# Tuning a nanobody against DNA damage-inducible protein I

The target is DNA damage-inducible protein I from Budviciaceae.

Target sequence: MRVEITIDKRNQKQLPSDGLAVVENELQERLSKKYPGTGIRVRFSSATSISVTGGSKDQSAAVNKIVEQMFEESEEWMSN

Starting nanobody, numbered sequentially along the chain: EVQLVESGGGLVQPGGSLRLSCAASDYIDTFLNVGWYRQAPGKGREFVAAILLFGGTKYADSVKGRFTISRDNSKNTVYLQMNSLRAEDTAVYYCAAKLLSPSSEYYWGQGTQVTVSS

Predicted structure:
Amino acid sequence: MRVEITIDKRNQKQLPSDGLAVVENELQERLSKKYPGTGIRVRFSSATSISVTGGSKDQSAAVNKIVEQMFEESEEWMSN
Amino acid sequence: EVQLVESGGGLVQPGGSLRLSCAASDYIDTFLNVGWYRQAPGKGREFVAAILLFGGTKYADSVKGRFTISRDNSKNTVYLQMNSLRAEDTAVYYCAAKLLSPSSEYYWGQGTQVTVSS
């Protein structure tokens, strides 16, 4: 299973200087127990998106919910 | 800074419908979340609905099935379609948004009054 996240580059100035790596590390941690071996890539782009490939429809839906919840909790992991 | 301007409030009979609009001064599809809160007289502000960073939606249990949140990125506007309105929906409705940042701070509009009365 692979997860690709693009973040609209207009957000770059509000993010920490290592913001993409911070996002990638947090998602790796949240997926590591239930979906070990999932490839994760986070980059800036002209649009914000989630792409989940190589999983079932139910697995894709679960990963989307995990990603949305992770960002709703950003103050817990996106400090400094 | 981010500026949010609500419109579309008014007086409506029970069972009626209203559509609220929230126009943003910045690109609404870059916010961590954008949504609606409401406050009735003498009560605390409560969550109504939101659109999240990746397009998912959330609703308070009290409005599920009756309210629909949507956004139009070309107009930098978020909408709240309110159907089957009830007297308990009477409140000032506020648009609120949070940037994708380490901060937990919300930006708020001025509010628009919704009154449901026969």
């Amino acid at each position: 299973m692979r997860v690709e996240i693009t973040i609209d580059k207009r957000n770059q100035k509000q993010l920490p200087s290592d913001g993409l790596a911070v996002v990638e590390n947090e998602l790796q941690e949240r997926l590591s127990k239930k979906y070990p071996g999932t490839g994760i890539r986070v980059r800036f782009s002209s649009a914000t998106s989630i792409s989940v490939t190589g999983g079932s429809k139910d697995q894709s839906a679960a990963v989307n919910k995990i990603v949305e919840q992770m960002f709703e909790e950003s103050e817990e992991w996106m400090s400094n | 800074e981010v500026q949010l301007v609500e419109s579309g409030g008014g007086l409506v009979q029970p069972g009626g419908s209203l559509r609220l609009s929230c126009a943003a001064s910045d690109y609404i599809d870059t916010f961590l979340n954008v949504g609606w809160y409401r406050q009735a007289p003498g009560k605390g502000r409560e969550f109504v609905a939101a659109i999240l960073l990746f397009g998912g939606t959330k609703y308070a249990d009290s409005v599920k099935g009756r309210f629909t949140i949507s956004r139009d990125n070309s107009k930098n506007t978020v909408y709240l379609q309110m159907n089957s309105l009830r007297a308990e929906d009477t409140a000032v409705y506020y648009c609120a948004a949070k940037l994708l940042s380490p901060s937990s701070e919300y930006y708020w509009g001025q509010g628009t009054q919704v009154t449901v009365s026969s």

All structures and binding outcomes here are computed predictions rather than measurements.

## 1. Leu99 to Asp

Problem: If the binder carries Leu99 to Asp, does predicted binding get stronger?

Solution: Yes, and this design becomes the current lead. In the binder's CDR3 loop, leucine only grazes target Gln14, whereas aspartate rests against it. A polar side chain may suit that amide better. Binder Pro102 loses contact with target Pro16.

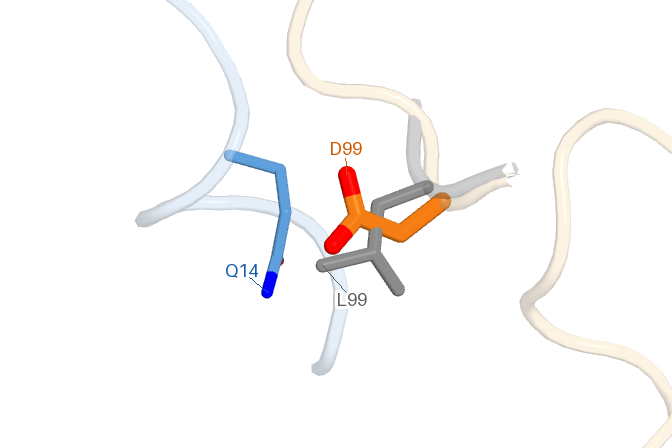
Leu99 to Asp beside Gln14, with the old side chain gray, the new one orange and target residues blue. The close-ups each come from a single predicted structure, whose polar contacts are dashed; the text follows the consensus of the predictions, so the two can differ.

## 2. Pro102 to Asn

Problem: What is the predicted effect of Pro102 to Asn on binding?

Solution: Negative. This CDR3 proline sits against target Met78, while asparagine only brushes Met78 and Ser79. The mutation probably costs both a nonpolar contact and some loop rigidity.

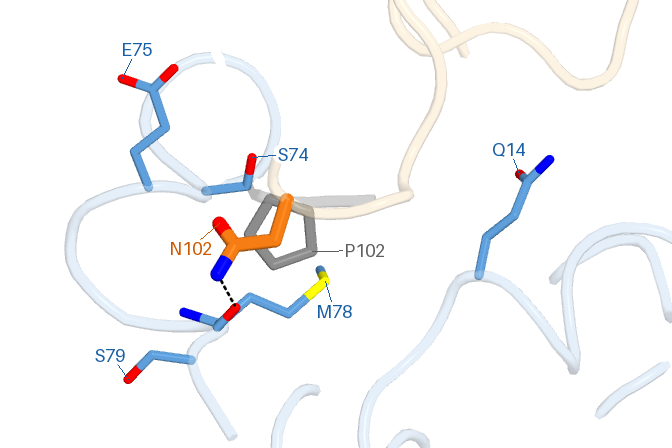
Pro102 to Asn near target Met78 and Ser79.

## 3. Leu100 to Trp

Problem: Is the Leu100 to Trp variant predicted to bind better or worse than the current lead?

Solution: Far worse. In CDR3, leucine nestles against target Asn11, Leu15 and Phe71. Tryptophan also reaches Ile7, Gln14 and Met78, with a backbone hydrogen bond to Gln14. But despite a new salt bridge from binder Lys58 to target Glu72, hydrogen bonds to target Asn11, Glu68 and Glu72 disappear. The large ring may push the binder out of position.

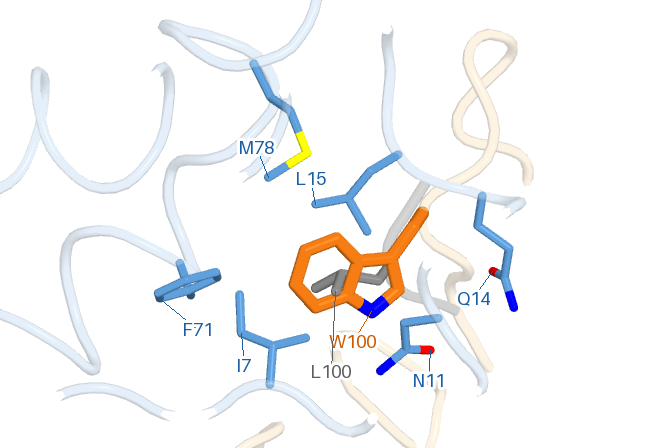
Leu100 to Trp among target Ile7, Asn11, Gln14, Leu15, Phe71 and Met78.

## 4. Leu32 to Met

Problem: Does Leu32 to Met damage predicted binding?

Solution: It does. Both side chains meet target Phe71 from CDR1, but with methionine, binder Leu100 loses its own contact with that ring. Leucine's compact, branched shape may hold this hydrophobic cluster together better.

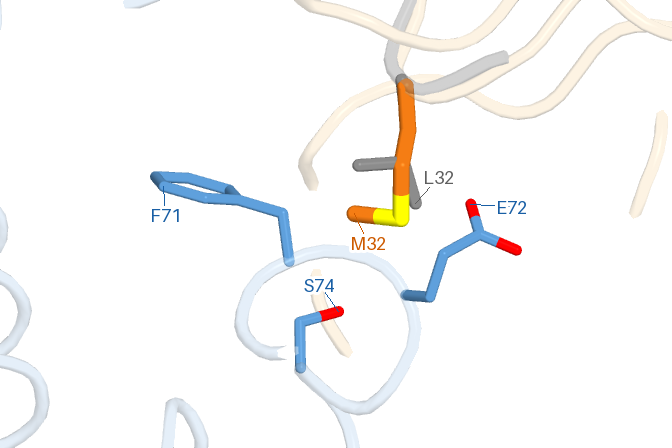
Leu32 to Met beside target Phe71.

## 5. Pro102 to Phe

Problem: Would Pro102 to Phe strengthen binding in the model?

Solution: No, it would weaken it greatly. Phenylalanine keeps proline's contact with target Met78 and adds Leu15 and Ser74, so the contacts alone don't explain the drop. As with asparagine, the loop may miss proline's backbone constraint.

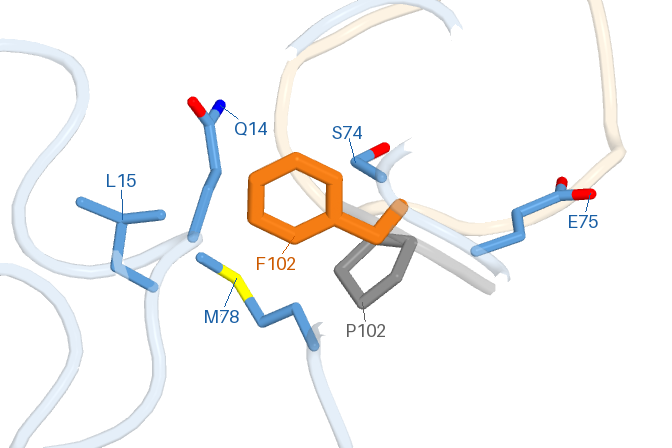
Pro102 to Phe near target Leu15, Ser74 and Met78.

## 6. Leu100 to Phe

Problem: How does Leu100 to Phe affect computed binding?

Solution: Very negatively. Phenylalanine meets the same target residues as leucine, Asn11, Leu15 and Phe71, and binder Lys98 and Ser104 even gain hydrogen bonds. Nothing in these contacts accounts for the loss, though the tryptophan result also suggests that aromatic rings fit poorly here.

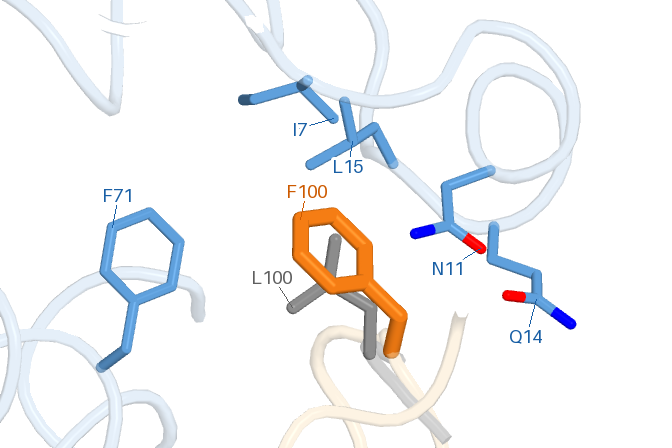
Leu100 to Phe among target Asn11, Leu15 and Phe71.

## 7. Leu32 to Phe

Problem: Should we expect Leu32 to Phe to bind better or worse than the current lead?

Solution: Worse. The new ring gives up leucine's contact with target Phe71 and only skims Gln14. Binder Phe31 moves against target Asn11 and Gln14, while binder Asn33 loses its hydrogen bond to target Glu72. CDR1 appears to rearrange around the bulkier residue.

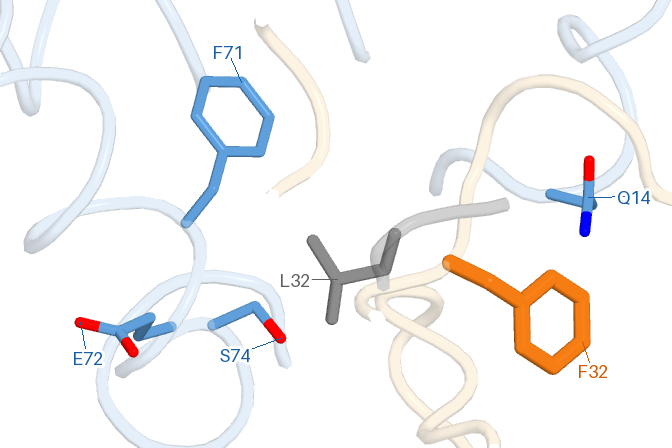
Leu32 to Phe near target Gln14 and Phe71.

## 8. Leu100 to Asp

Problem: Does Leu100 to Asp harm modelled binding?

Solution: It does, severely. The complex can no longer be placed reliably, so the new contacts are unknown. Putting a charge where leucine meets target Leu15 and Phe71 probably means shedding water with no compensating partner.

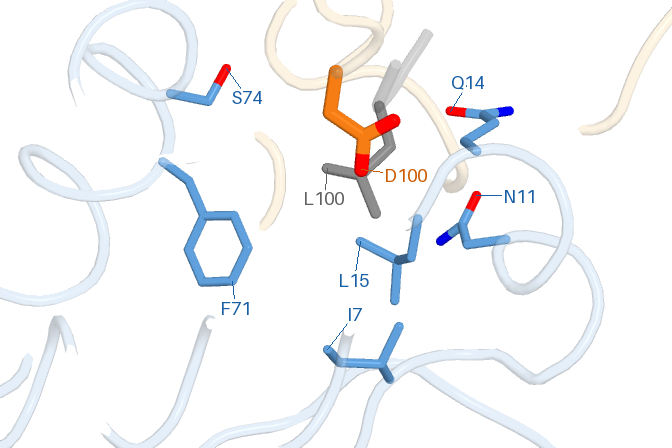
Leu100 to Asp, with target Asn11, Leu15 and Phe71.

## 9. Thr30 to Ser

Problem: With Thr30 to Ser, is binding predicted to get stronger?

Solution: No, it gets much weaker. This CDR1 threonine leans on target Arg10 and makes a backbone hydrogen bond to Asn11. Serine yields no trustworthy arrangement of the complex. It keeps the hydroxyl but lacks the methyl, hinting that threonine's branch matters.

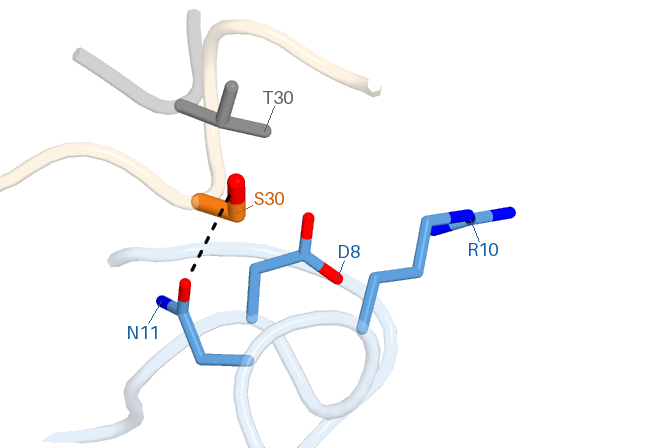
Thr30 to Ser, with target Asp8, Arg10 and Asn11.

## 10. Thr30 to Val

Problem: What is the predicted effect of Thr30 to Val on binding?

Solution: Neutral, so the current lead stays. Valine preserves the contact with target Arg10 and the backbone bond to Asn11, and adds Asp8. Binder Asp29 is no longer close to that like-charged aspartate. Valine has nearly threonine's shape, so the hydroxyl seems dispensable.

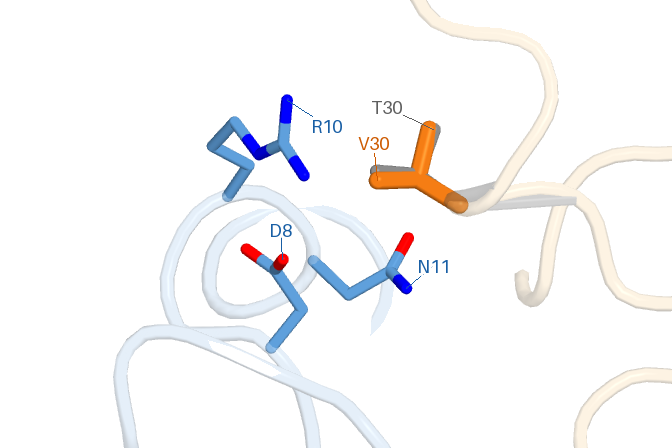
Thr30 to Val beside target Asp8, Arg10 and Asn11.

## 11. Thr30 to Tyr

Problem: Does Thr30 to Tyr model as a better or worse binder than the current lead?

Solution: Worse. Tyrosine retains threonine's contacts and packs against target Asn11 too, but binder Leu100 loses target Phe71. Taken with serine and valine, this suggests a site suited to a small side chain that branches near the backbone.

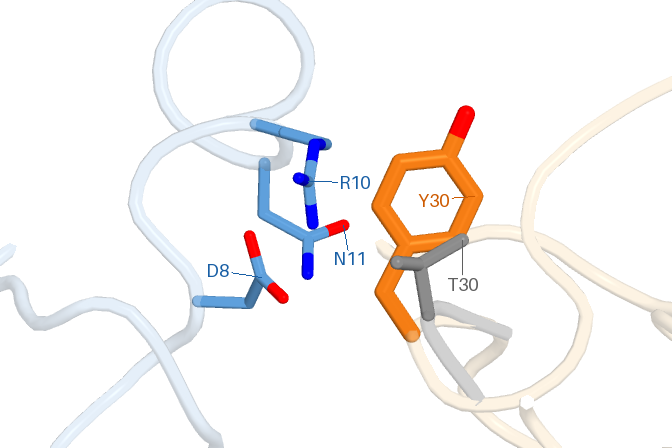
Thr30 to Tyr beside target Arg10 and Asn11.

## 12. Ser101 to Lys

Problem: Does Ser101 to Lys damage computed binding?

Solution: It doesn't; binding improves, and this design becomes the current lead, keeping Asp99. Serine scarcely reaches target Gln14 from CDR3, while lysine lies against it. Binder Ser103 also gains a backbone hydrogen bond to target Glu75. A long side chain with a polar tip may help seat the loop.

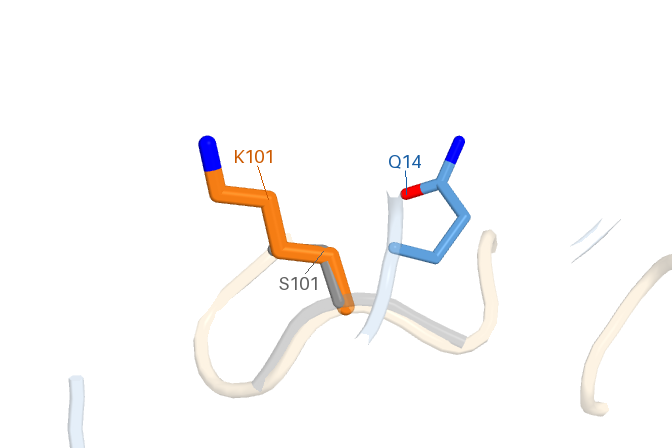
Ser101 to Lys beside target Gln14.

## 13. Leu32 to Met, with Lys101 present

Problem: If the current lead carries Leu32 to Met, does predicted binding strengthen?

Solution: No, it falls sharply. Methionine still meets target Phe71, but binder Asn33, Phe54 and Ser103 lose their hydrogen bonds to target Glu72, Glu68 and Glu75, respectively. A new salt bridge from binder Lys58 to Glu72 apparently cannot compensate. Again, leucine seems to support its neighbors better.

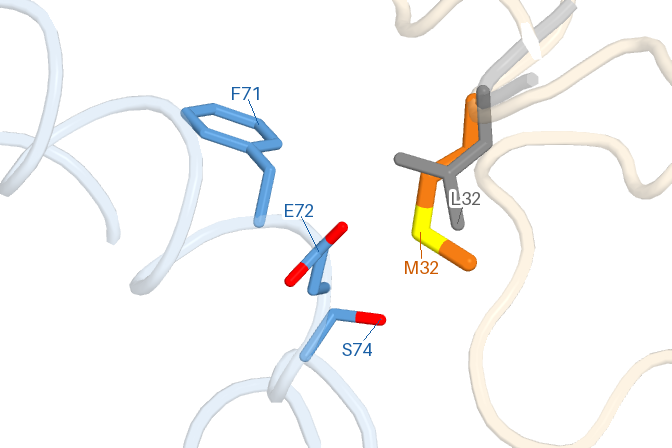
Leu32 to Met near target Phe71 and Glu72.

## 14. Lys101 to Leu

Problem: What effect is Lys101 to Leu expected to have on binding?

Solution: A negative one. Leucine also rests on target Gln14, but the backbone bond from binder Ser103 to target Glu75 vanishes. Touching Gln14 seems insufficient, and lysine's length or charge probably contributes.

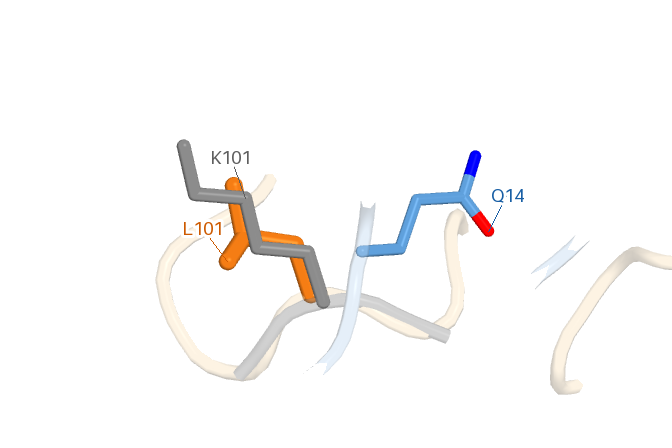
Lys101 to Leu beside target Gln14.

## 15. Thr30 to Ser, with Lys101 present

Problem: Is Thr30 to Ser now predicted to bind better or worse than the current lead?

Solution: Worse. Serine makes only glancing contact with target Arg10 and Asn11, and threonine's backbone hydrogen bond is gone. Binder Asp99 also slips off target Gln14. This again points to the missing branch.

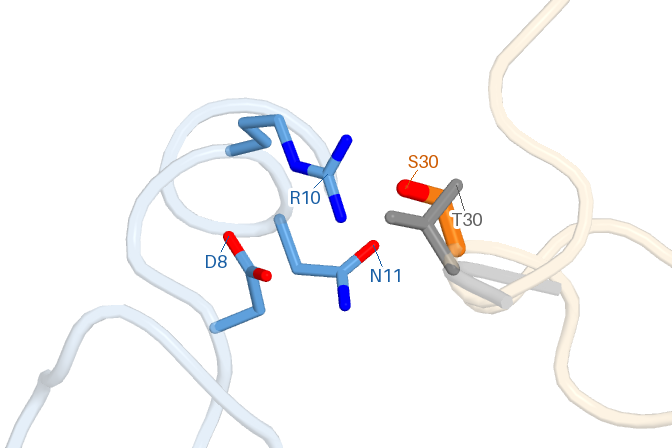
Thr30 to Ser near target Arg10 and Asn11.

## 16. Leu53 to Ile

Problem: Does Leu53 to Ile hurt predicted binding?

Solution: It doesn't; binding is stable, and the current lead stays. In CDR2, isoleucine keeps leucine's contact with target Thr48 but loses Phe71. Binder Gly55 gains a backbone hydrogen bond to target Glu68, which may offset that loss.

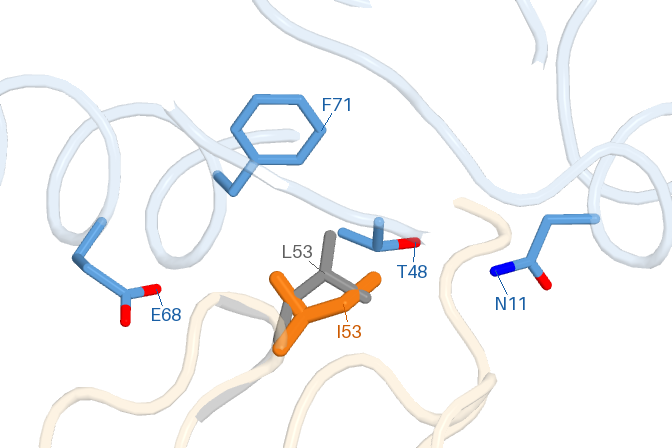
Leu53 to Ile near target Thr48, Glu68 and Phe71.

## 17. Leu52 to Ile

Problem: Would Leu52 to Ile make modelled binding stronger?

Solution: No, far weaker. Both isomers touch target Glu68 from CDR2, but with isoleucine, binder Phe54 loses its packing and backbone bond there. Target Glu72 trades its hydrogen bond with binder Asn33 for a salt bridge with Lys58. Branching closer to the backbone may distort this loop.

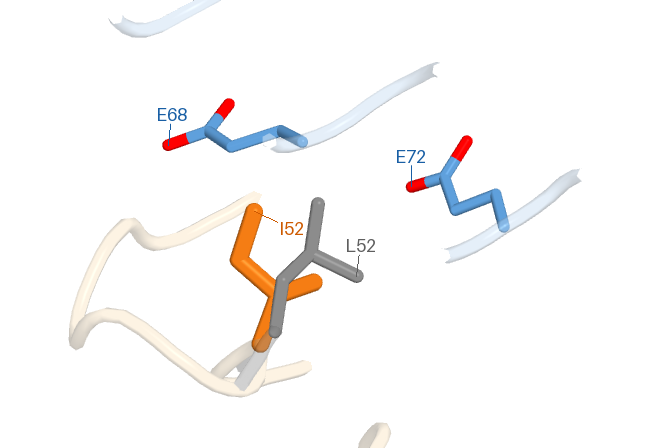
Leu52 to Ile beside target Glu68 and Glu72.

## 18. Asp99 to Arg

Problem: What is the predicted effect of Asp99 to Arg on binding?

Solution: Positive, making this design the current lead. Arginine rests on target Gln14 just as aspartate does, so the contacts leave the gain unexplained. Since both charges improve on the original leucine, polarity may matter more than sign.

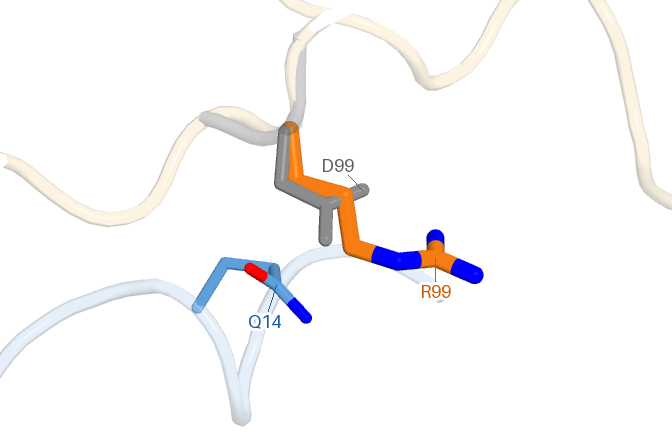
Asp99 to Arg beside target Gln14.

## What this target wants

The best design carries Leu99 to Arg and Ser101 to Lys. It is predicted to bind far better than the starting nanobody, with a confidently modelled interface.

Final sequence: EVQLVESGGGLVQPGGSLRLSCAASDYIDTFLNVGWYRQAPGKGREFVAAILLFGGTKYADSVKGRFTISRDNSKNTVYLQMNSLRAEDTAVYYCAAKRLKPSSEYYWGQGTQVTVSS

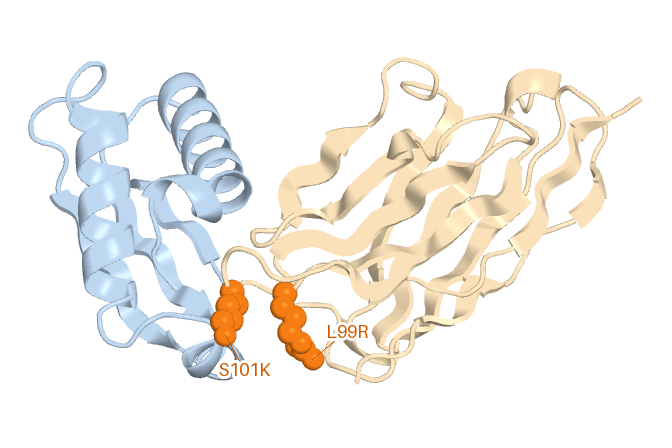
The final complex, with the target pale blue, the binder pale orange and side chains that differ from the start as orange spheres.

The predictions favor a hydrophobic center around target Phe71, met by binder Leu32, Leu53, Phe54 and Leu100. Phe54, never mutated here, also reaches target Ile5, Ile50 and Val67. Leucine fares best at binder positions 32, 52 and 100, while 53 tolerates isoleucine.

Around that center, the models favor threonine or valine at binder position 30, proline at 102, and long, positively charged side chains at 99 and 101 against target Gln14. The final model also has salt bridges from binder Asp29 to target Arg10 and from binder Lys98 to target Glu75.

The predictions argue against aromatic rings at binder positions 30, 32, 100 and 102, serine at 30, and aspartate at 100. They also discourage seemingly mild swaps that disturb the hydrogen bonds to target Glu68, Glu72 and Glu75, which extra contacts elsewhere do not appear to repay.